# Mutating a minibinder against a Ligilactobacillus DUF1827 protein

The target is a DUF1827 domain-containing protein from Ligilactobacillus.

Target sequence: MIQRELIASPVHFIKVYTLGNSKVVYKKKHDFSEIVISNKIRPITQKEIDFVKTKLLADKAADATVTAQGNLVEINLEN

Starting binder: SSRAELEARLAAIVARVREIARERGHSQDAVTSVEMNAFGLEDADDPEEAIRRLLDVVREVLGVDLRAEFGVN

Predicted complex (target, then binder):
Amino acid sequence: MIQRELIASPVHFIKVYTLGNSKVVYKKKHDFSEIVISNKIRPITQKEIDFVKTKLLADKAADATVTAQGNLVEINLEN
Amino acid sequence: SSRAELEARLAAIVARVREIARERGHSQDAVTSVEMNAFGLEDADDPEEAIRRLLDVVREVLGVDLRAEFGVN
């Protein structure tokens, strides 16, 4: 098993946005983009998912994989 | 309705922010931050507070005070 810290994957950026009572963390690395939407008190809505995906990934939004687990949603895009 | 009016007012502020960002060369990240805040405020219980809060974000992110332009104290 190769440990992640031994494989250099430079982080292009990590950005945090406020979306009402939800938090959006957008992390972009060399090989992939990860967006996490979270809320402490309620499930993430489809409206929130669609807005964030389109706003941050634009024309590549259709290629992203969405994993929703109630109060937390992950949106992943391989480069 | 008051929801539709709030959405229109938030959209007007975002449109103005996009214009300012083009003119002054602000980063797309600054504009995106305003857009995210505006989207989250569409369902606010207090429309005037929502507008004030968005204009505070604009000042923090862009260094621009739009309160007079949008009629807010």
């Amino acid at each position: 098993m190769i440990q992640r810290e031994l494989i250099a994957s430079p982080v292009h950026f990590i950005k945090v946005y406020t979306l009402g009572n939800s938090k959006v963390v957008y992390k972009k690395k060399h090989d992939f983009s990860e967006i996490v939407i979270s809320n402490k008190i309620r499930p993430i809505t489809q409206k929130e998912i669609d807005f964030v995906k389109t706003k941050l990934l634009a024309d590549k939004a259709a290629d992203a994989t969405v994993t929703a687990q109630g109060n937390l949603v992950e949106i992943n895009l391989e480069n | 309705s008051s929801r539709a009016e709030l959405e229109a007012r938030l959209a007007a502020i975002v449109a103005r922010v996009r214009e300012i960002a083009r003119e002054r060369g602000h980063s797309q990240d600054a504009v995106t931050s305003v857009e995210m805040n505006a989207f989250g405020l569409e369902d606010a219980d207090d429309p005037e507070e929502a507008i004030r809060r968005l204009l505070d974000v604009v000042r923090e992110v862009l260094g621009v005070d739009l309160r007079a332009e949008f009629g807010v104290n």

All structures and binding outcomes here are computational predictions, and none has been measured.

## Asp29→Tyr

Binder Asp29, in helix 2, forms a salt bridge with target Lys15 and a hydrogen bond to target Tyr17. The mutant is predicted to bind more tightly and is carried forward. Tyr29 rests against both residues and hydrogen-bonds to the target's Val16 backbone, which probably outweighs the lost charge pair.

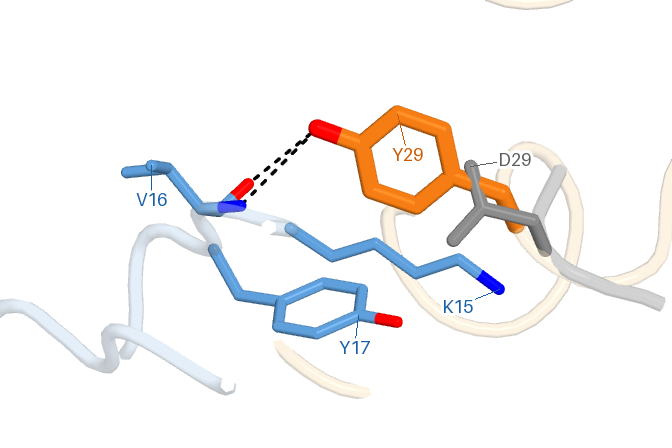
Asp29→Tyr beside target Lys15, Val16 and Tyr17, with the old side chain gray, the new one orange and target residues blue. These views use one predicted model apiece and draw its polar contacts as dashes; some don't hold up in repeat predictions, and the text doesn't count them.

## Ser33→Phe

One turn along, binder Ser33 now only grazes target Tyr17. Phenylalanine is computed to be favorable and is kept. Its ring packs against Tyr17, likely burying enough surface to offset the contacts that binder Thr32 and Met36 lose with target Lys55.

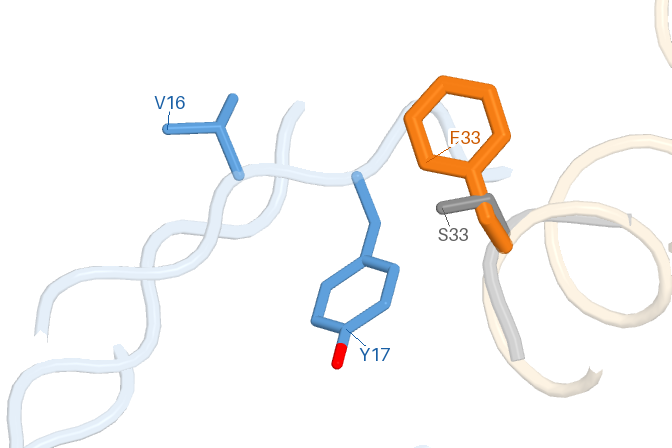
Ser33→Phe with target Val16 and Tyr17.

## Asn37→Asp

Binder Asn37 lightly brushes target Thr18. The mutation is predicted to diminish binding and is set aside. Asp37 gains packing and a backbone hydrogen bond with Thr18, and binder Arg53 reaches target Gly20. However, binder Met36 and Phe39 lose target Val52 and Glu48, respectively, which may cost more.

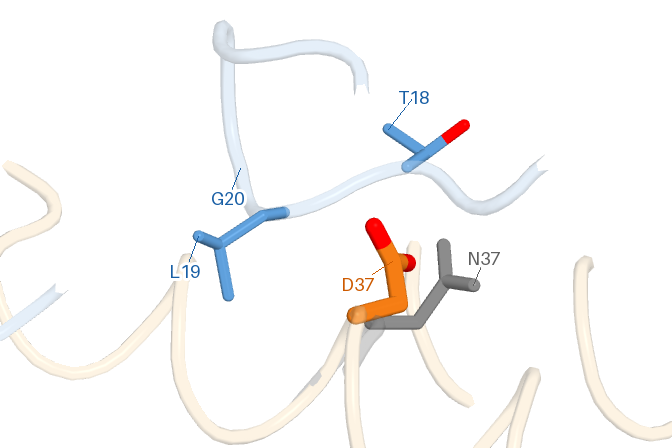
Asn37→Asp with target Thr18, Leu19 and Gly20.

## Phe39→Tyr

Binder Phe39 lies against target Leu19, Lys47, Glu48 and Phe51. By the score, the mutant is inferior to the best design so far. Tyr39 loses contact with Lys47, and binder Glu42 loses its salt bridge to that lysine. The added hydroxyl may sit poorly in this partly nonpolar site.

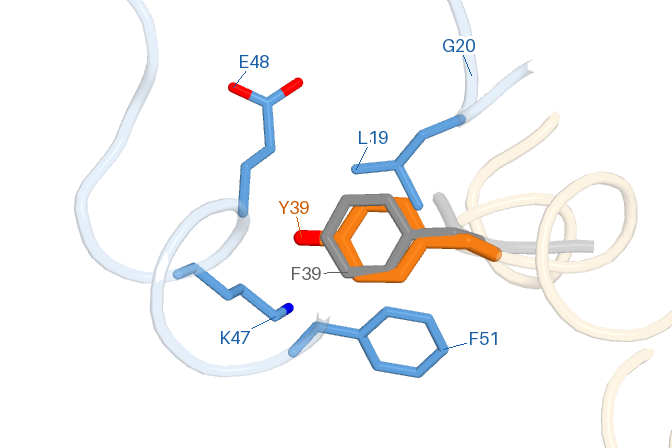
Phe39→Tyr among target Leu19, Lys47, Glu48 and Phe51.

## Tyr29→Leu, Asn37→Leu and Phe39→Met

Binder Tyr29 contacts target Lys15 through Tyr17, Asn37 skims target Thr18, and Phe39 covers the patch around target Leu19 and Phe51. This mutant is predicted to bind far more weakly and is dropped. No reliable bound arrangement emerges. Losing two aromatic rings is a plausible cause, but the three effects cannot be separated.

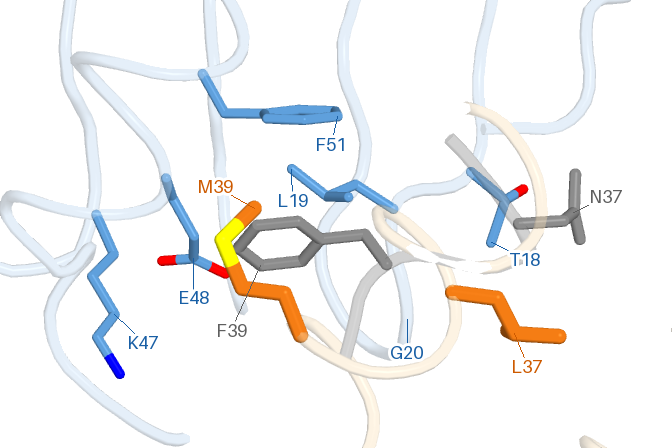
Phe39→Met and Asn37→Leu with target Thr18, Leu19, Lys47 and Phe51.

## Glu35→Ala

Binder Glu35 leans on target Lys55 and forms a salt bridge with it. Alanine is expected to reduce affinity sharply. Ala35 scarcely reaches target Phe51 or Lys55, suggesting that glutamate's charge, its length or both matter here.

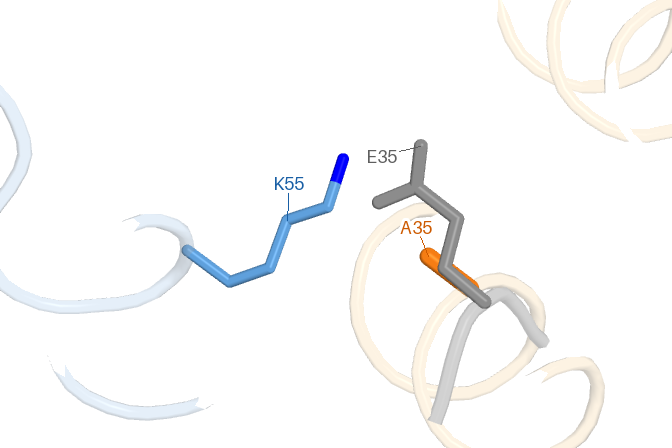
Glu35→Ala beside target Lys55.

## Glu35→Asp

This mutation shortens the binder acid paired with target Lys55 by one carbon. It is computed to be unfavorable, so Glu35 stays. Asp35 retains both packing and salt bridge, so the contacts do not explain the result. The longer side chain may meet the lysine with better geometry.

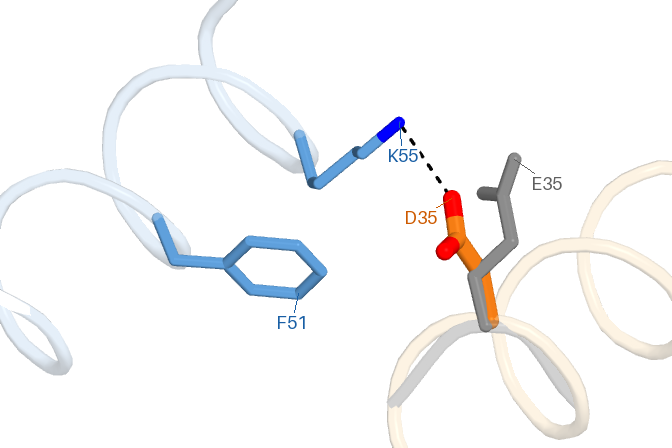
Glu35→Asp with target Phe51 and Lys55.

## Tyr29→Asp

This reversion replaces the binder ring that contacts target Lys15, Tyr17 and the Val16 backbone. The mutant is predicted to bind more weakly. Asp29 makes only a salt bridge to Lys15, supporting the idea that tyrosine's packing and hydrogen bond are worth more.

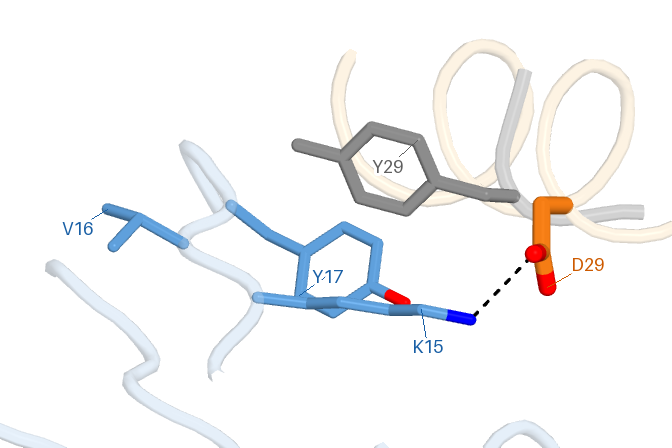
Tyr29→Asp with target Lys15, Val16 and Tyr17.

## Tyr29→Glu

A longer acid replaces binder Tyr29 on the same target stretch, Lys15 through Tyr17. It is far inferior by the score, and tyrosine remains. Glu29 packs against both residues, with a salt bridge to Lys15 and a hydrogen bond to Tyr17. The missing ring and bond to target Val16 may contribute, but the contacts leave the size of the drop unexplained.

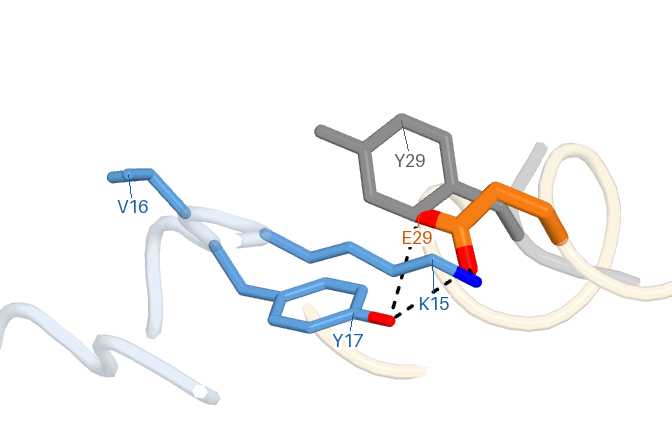
Tyr29→Glu with target Lys15, Val16 and Tyr17.

## Glu35→Pro

Binder Glu35 pairs with target Lys55 from within helix 2. Proline is predicted to diminish binding greatly, and the complex cannot be modelled with confidence. Lacking both a charge and a backbone amide hydrogen, proline forfeits the salt bridge and probably distorts the helix.

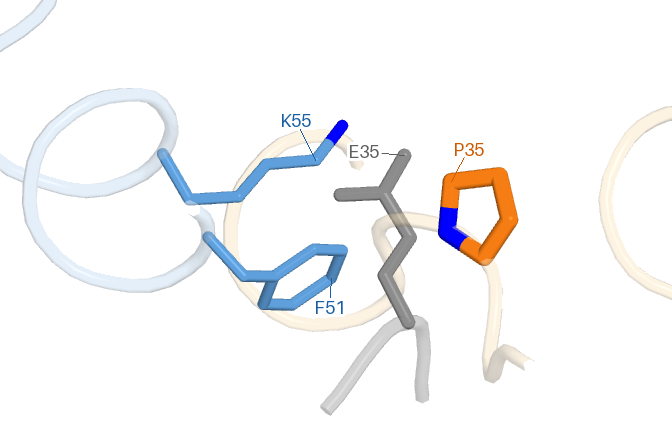
Glu35→Pro overlaid on the earlier design's pose, with target Phe51 and Lys55.

## Glu7→Arg, Asn37→Asp and Glu42→Arg

In the binder, Glu7 of helix 1 has no consistent target contact, Asn37 grazes target Thr18, and Glu42 forms a salt bridge with target Lys47. The combination is predicted to boost binding, and all three mutations join the best design so far.

Asp37 packs against Thr18 and hydrogen-bonds to it, including backbone to backbone, and also bonds to the target's Gly20 backbone. Binder Leu41 and Arg53 gain contacts with Gly20, and binder Thr32 regains target Lys55, while packing on target Val52 and Glu48 is lost. Arg7 still has no steady partner, and Arg42 sits near the like-charged Lys47. The richer hydrogen bonding may explain the gain, but Asn37→Asp alone is computed to be unfavorable, so no single mutation earns the credit.

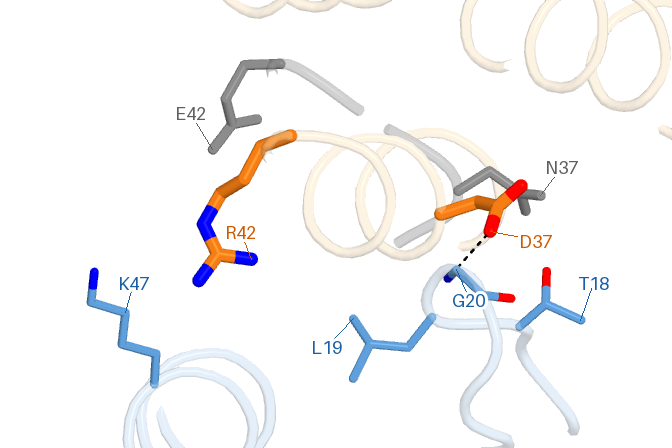
Asn37→Asp and Glu42→Arg with target Thr18, Leu19, Gly20 and Lys47.

## Tyr29→Leu, Asp37→Leu and Leu41→Met

Binder Tyr29 hydrogen-bonds to target Val16, Asp37 bonds to target Thr18 and Gly20, and Leu41 touches that glycine. The mutations are expected to reduce affinity severely and are not kept. The binder's placement becomes uncertain. Leucine side chains cannot hydrogen-bond, which may matter, though no mutation is isolated.

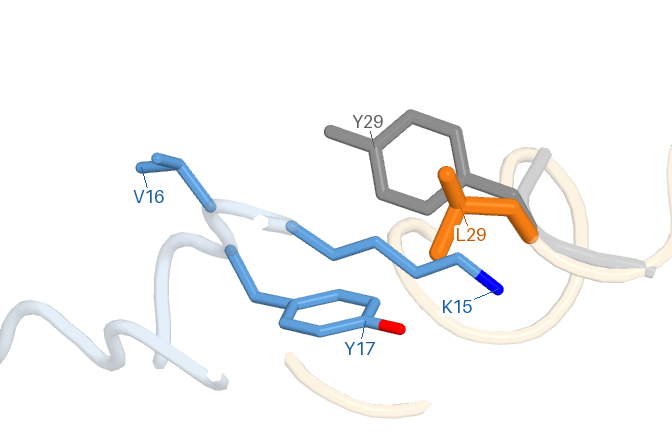
Tyr29→Leu overlaid on the earlier design's pose, with target Lys15, Val16 and Tyr17.

## Phe39→Leu

Binder Phe39 now rests on target Leu19, Lys47 and Phe51. Leucine is computed to be strongly unfavorable and yields no dependable model of the complex. Taken with the tyrosine mutant, this suggests that the site prefers a large, flat, wholly nonpolar side chain.

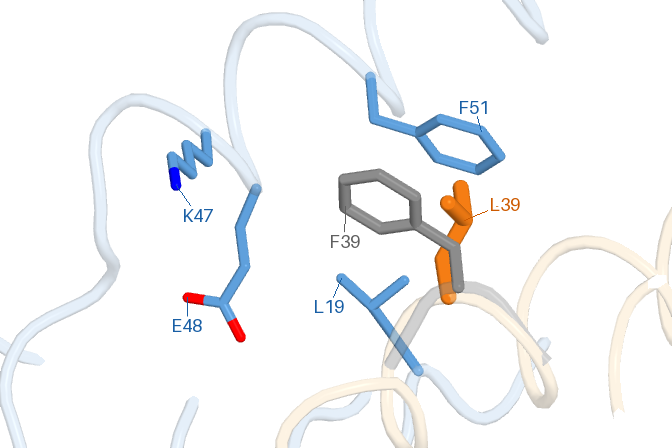
Phe39→Leu overlaid on the earlier design's pose, with target Leu19, Lys47, Glu48 and Phe51.

## Phe33→Leu

Binder Phe33 covers target Val16 and Tyr17. The mutant is predicted to bind more weakly, so phenylalanine stays. Leu33 reaches only Tyr17, while binder Glu35 loses packing on target Lys55 and binder Asp37 loses a hydrogen bond to target Thr18. The broader ring may help seat the whole helix.

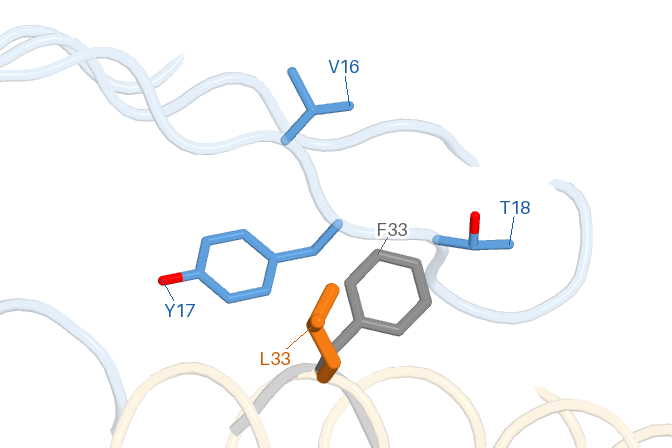
Phe33→Leu with target Val16, Tyr17 and Thr18.

## Gly40→Lys

Binder Gly40 makes only faint contact with target Leu19 and Gly20. By the score, lysine is far inferior. No trustworthy pose is found, possibly because the helix passes too close to the target here to fit a long side chain.

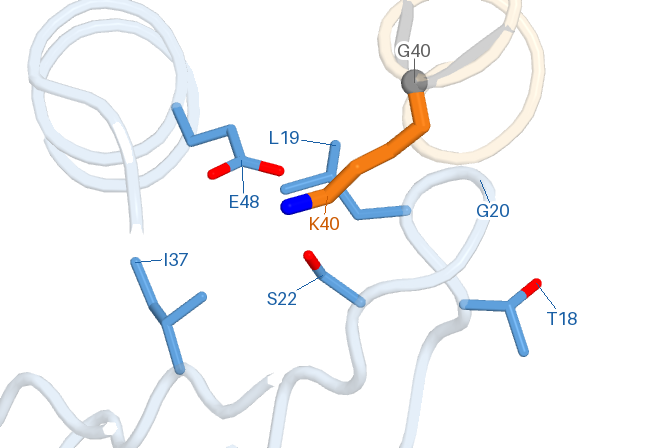
Gly40→Lys overlaid on the earlier design's pose, with target Thr18, Leu19, Gly20, Ser22, Ile37 and Glu48.

## Arg18→Ala, Phe33→Leu and Gly40→Ser

In the binder, Arg18 lies near the like-charged target Lys55, Phe33 covers target Val16 and Tyr17, and Gly40 skims target Leu19 and Gly20. The mutant is predicted to bind much more weakly and is discarded. Its contacts cannot be assigned reliably. Phe33→Leu alone costs less, so the other mutations probably add to the loss, perhaps through crowding by Ser40.

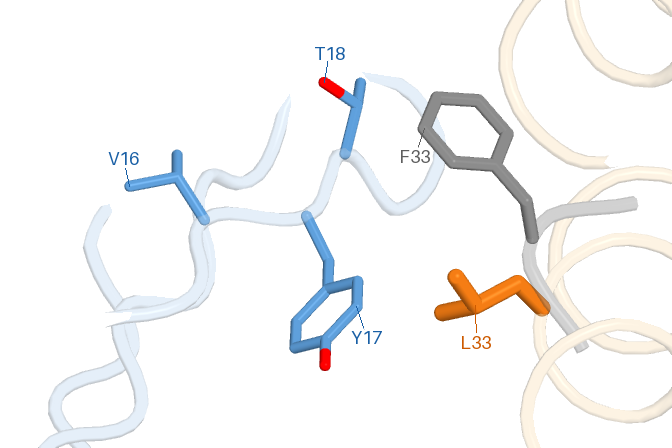
Phe33→Leu from the triple mutant, with target Val16, Tyr17 and Thr18.

## The final design and what the target favors

The best design overall carries Glu7→Arg, Asp29→Tyr, Ser33→Phe, Asn37→Asp and Glu42→Arg. It is predicted to bind far more tightly than the starting binder, with a confidently modelled interface.

Final sequence: SSRAELRARLAAIVARVREIARERGHSQYAVTFVEMDAFGLRDADDPEEAIRRLLDVVREVLGVDLRAEFGVN

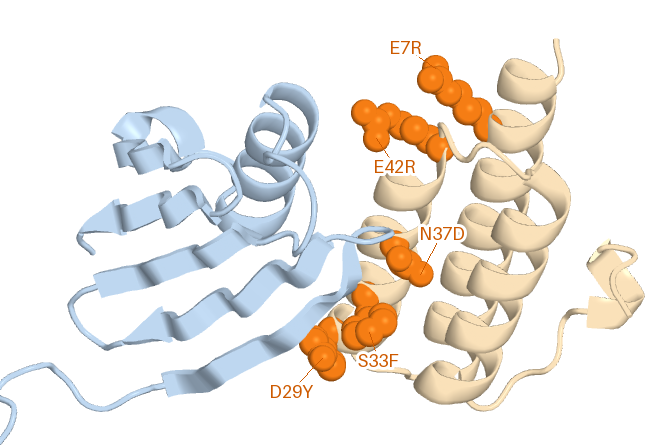
The final complex, with the target pale blue, the binder pale orange and side chains that differ from the start as orange spheres.

The predictions favor an interface carried by binder helix 2, with three aromatic side chains: Tyr29 and Phe33 on the target strand from Lys15 to Tyr17, and Phe39 against target Leu19, Lys47 and Phe51. Between them, binder Met36 packs against target Tyr17, Leu19, Phe51 and Leu56, although no mutant tests it.

Among polar residues, they favor a full-length glutamate at binder position 35 to pair with target Lys55. Binder Asp37, bonding to target Thr18 and Gly20, is favored when it comes with binder Arg7 and Arg42, but not alone. Binder position 40 appears best left as glycine.

In the binder, the predictions disfavor acids at position 29, leucine at 33 or 39, tyrosine at 39, shorter side chains or proline at 35, and lysine at 40.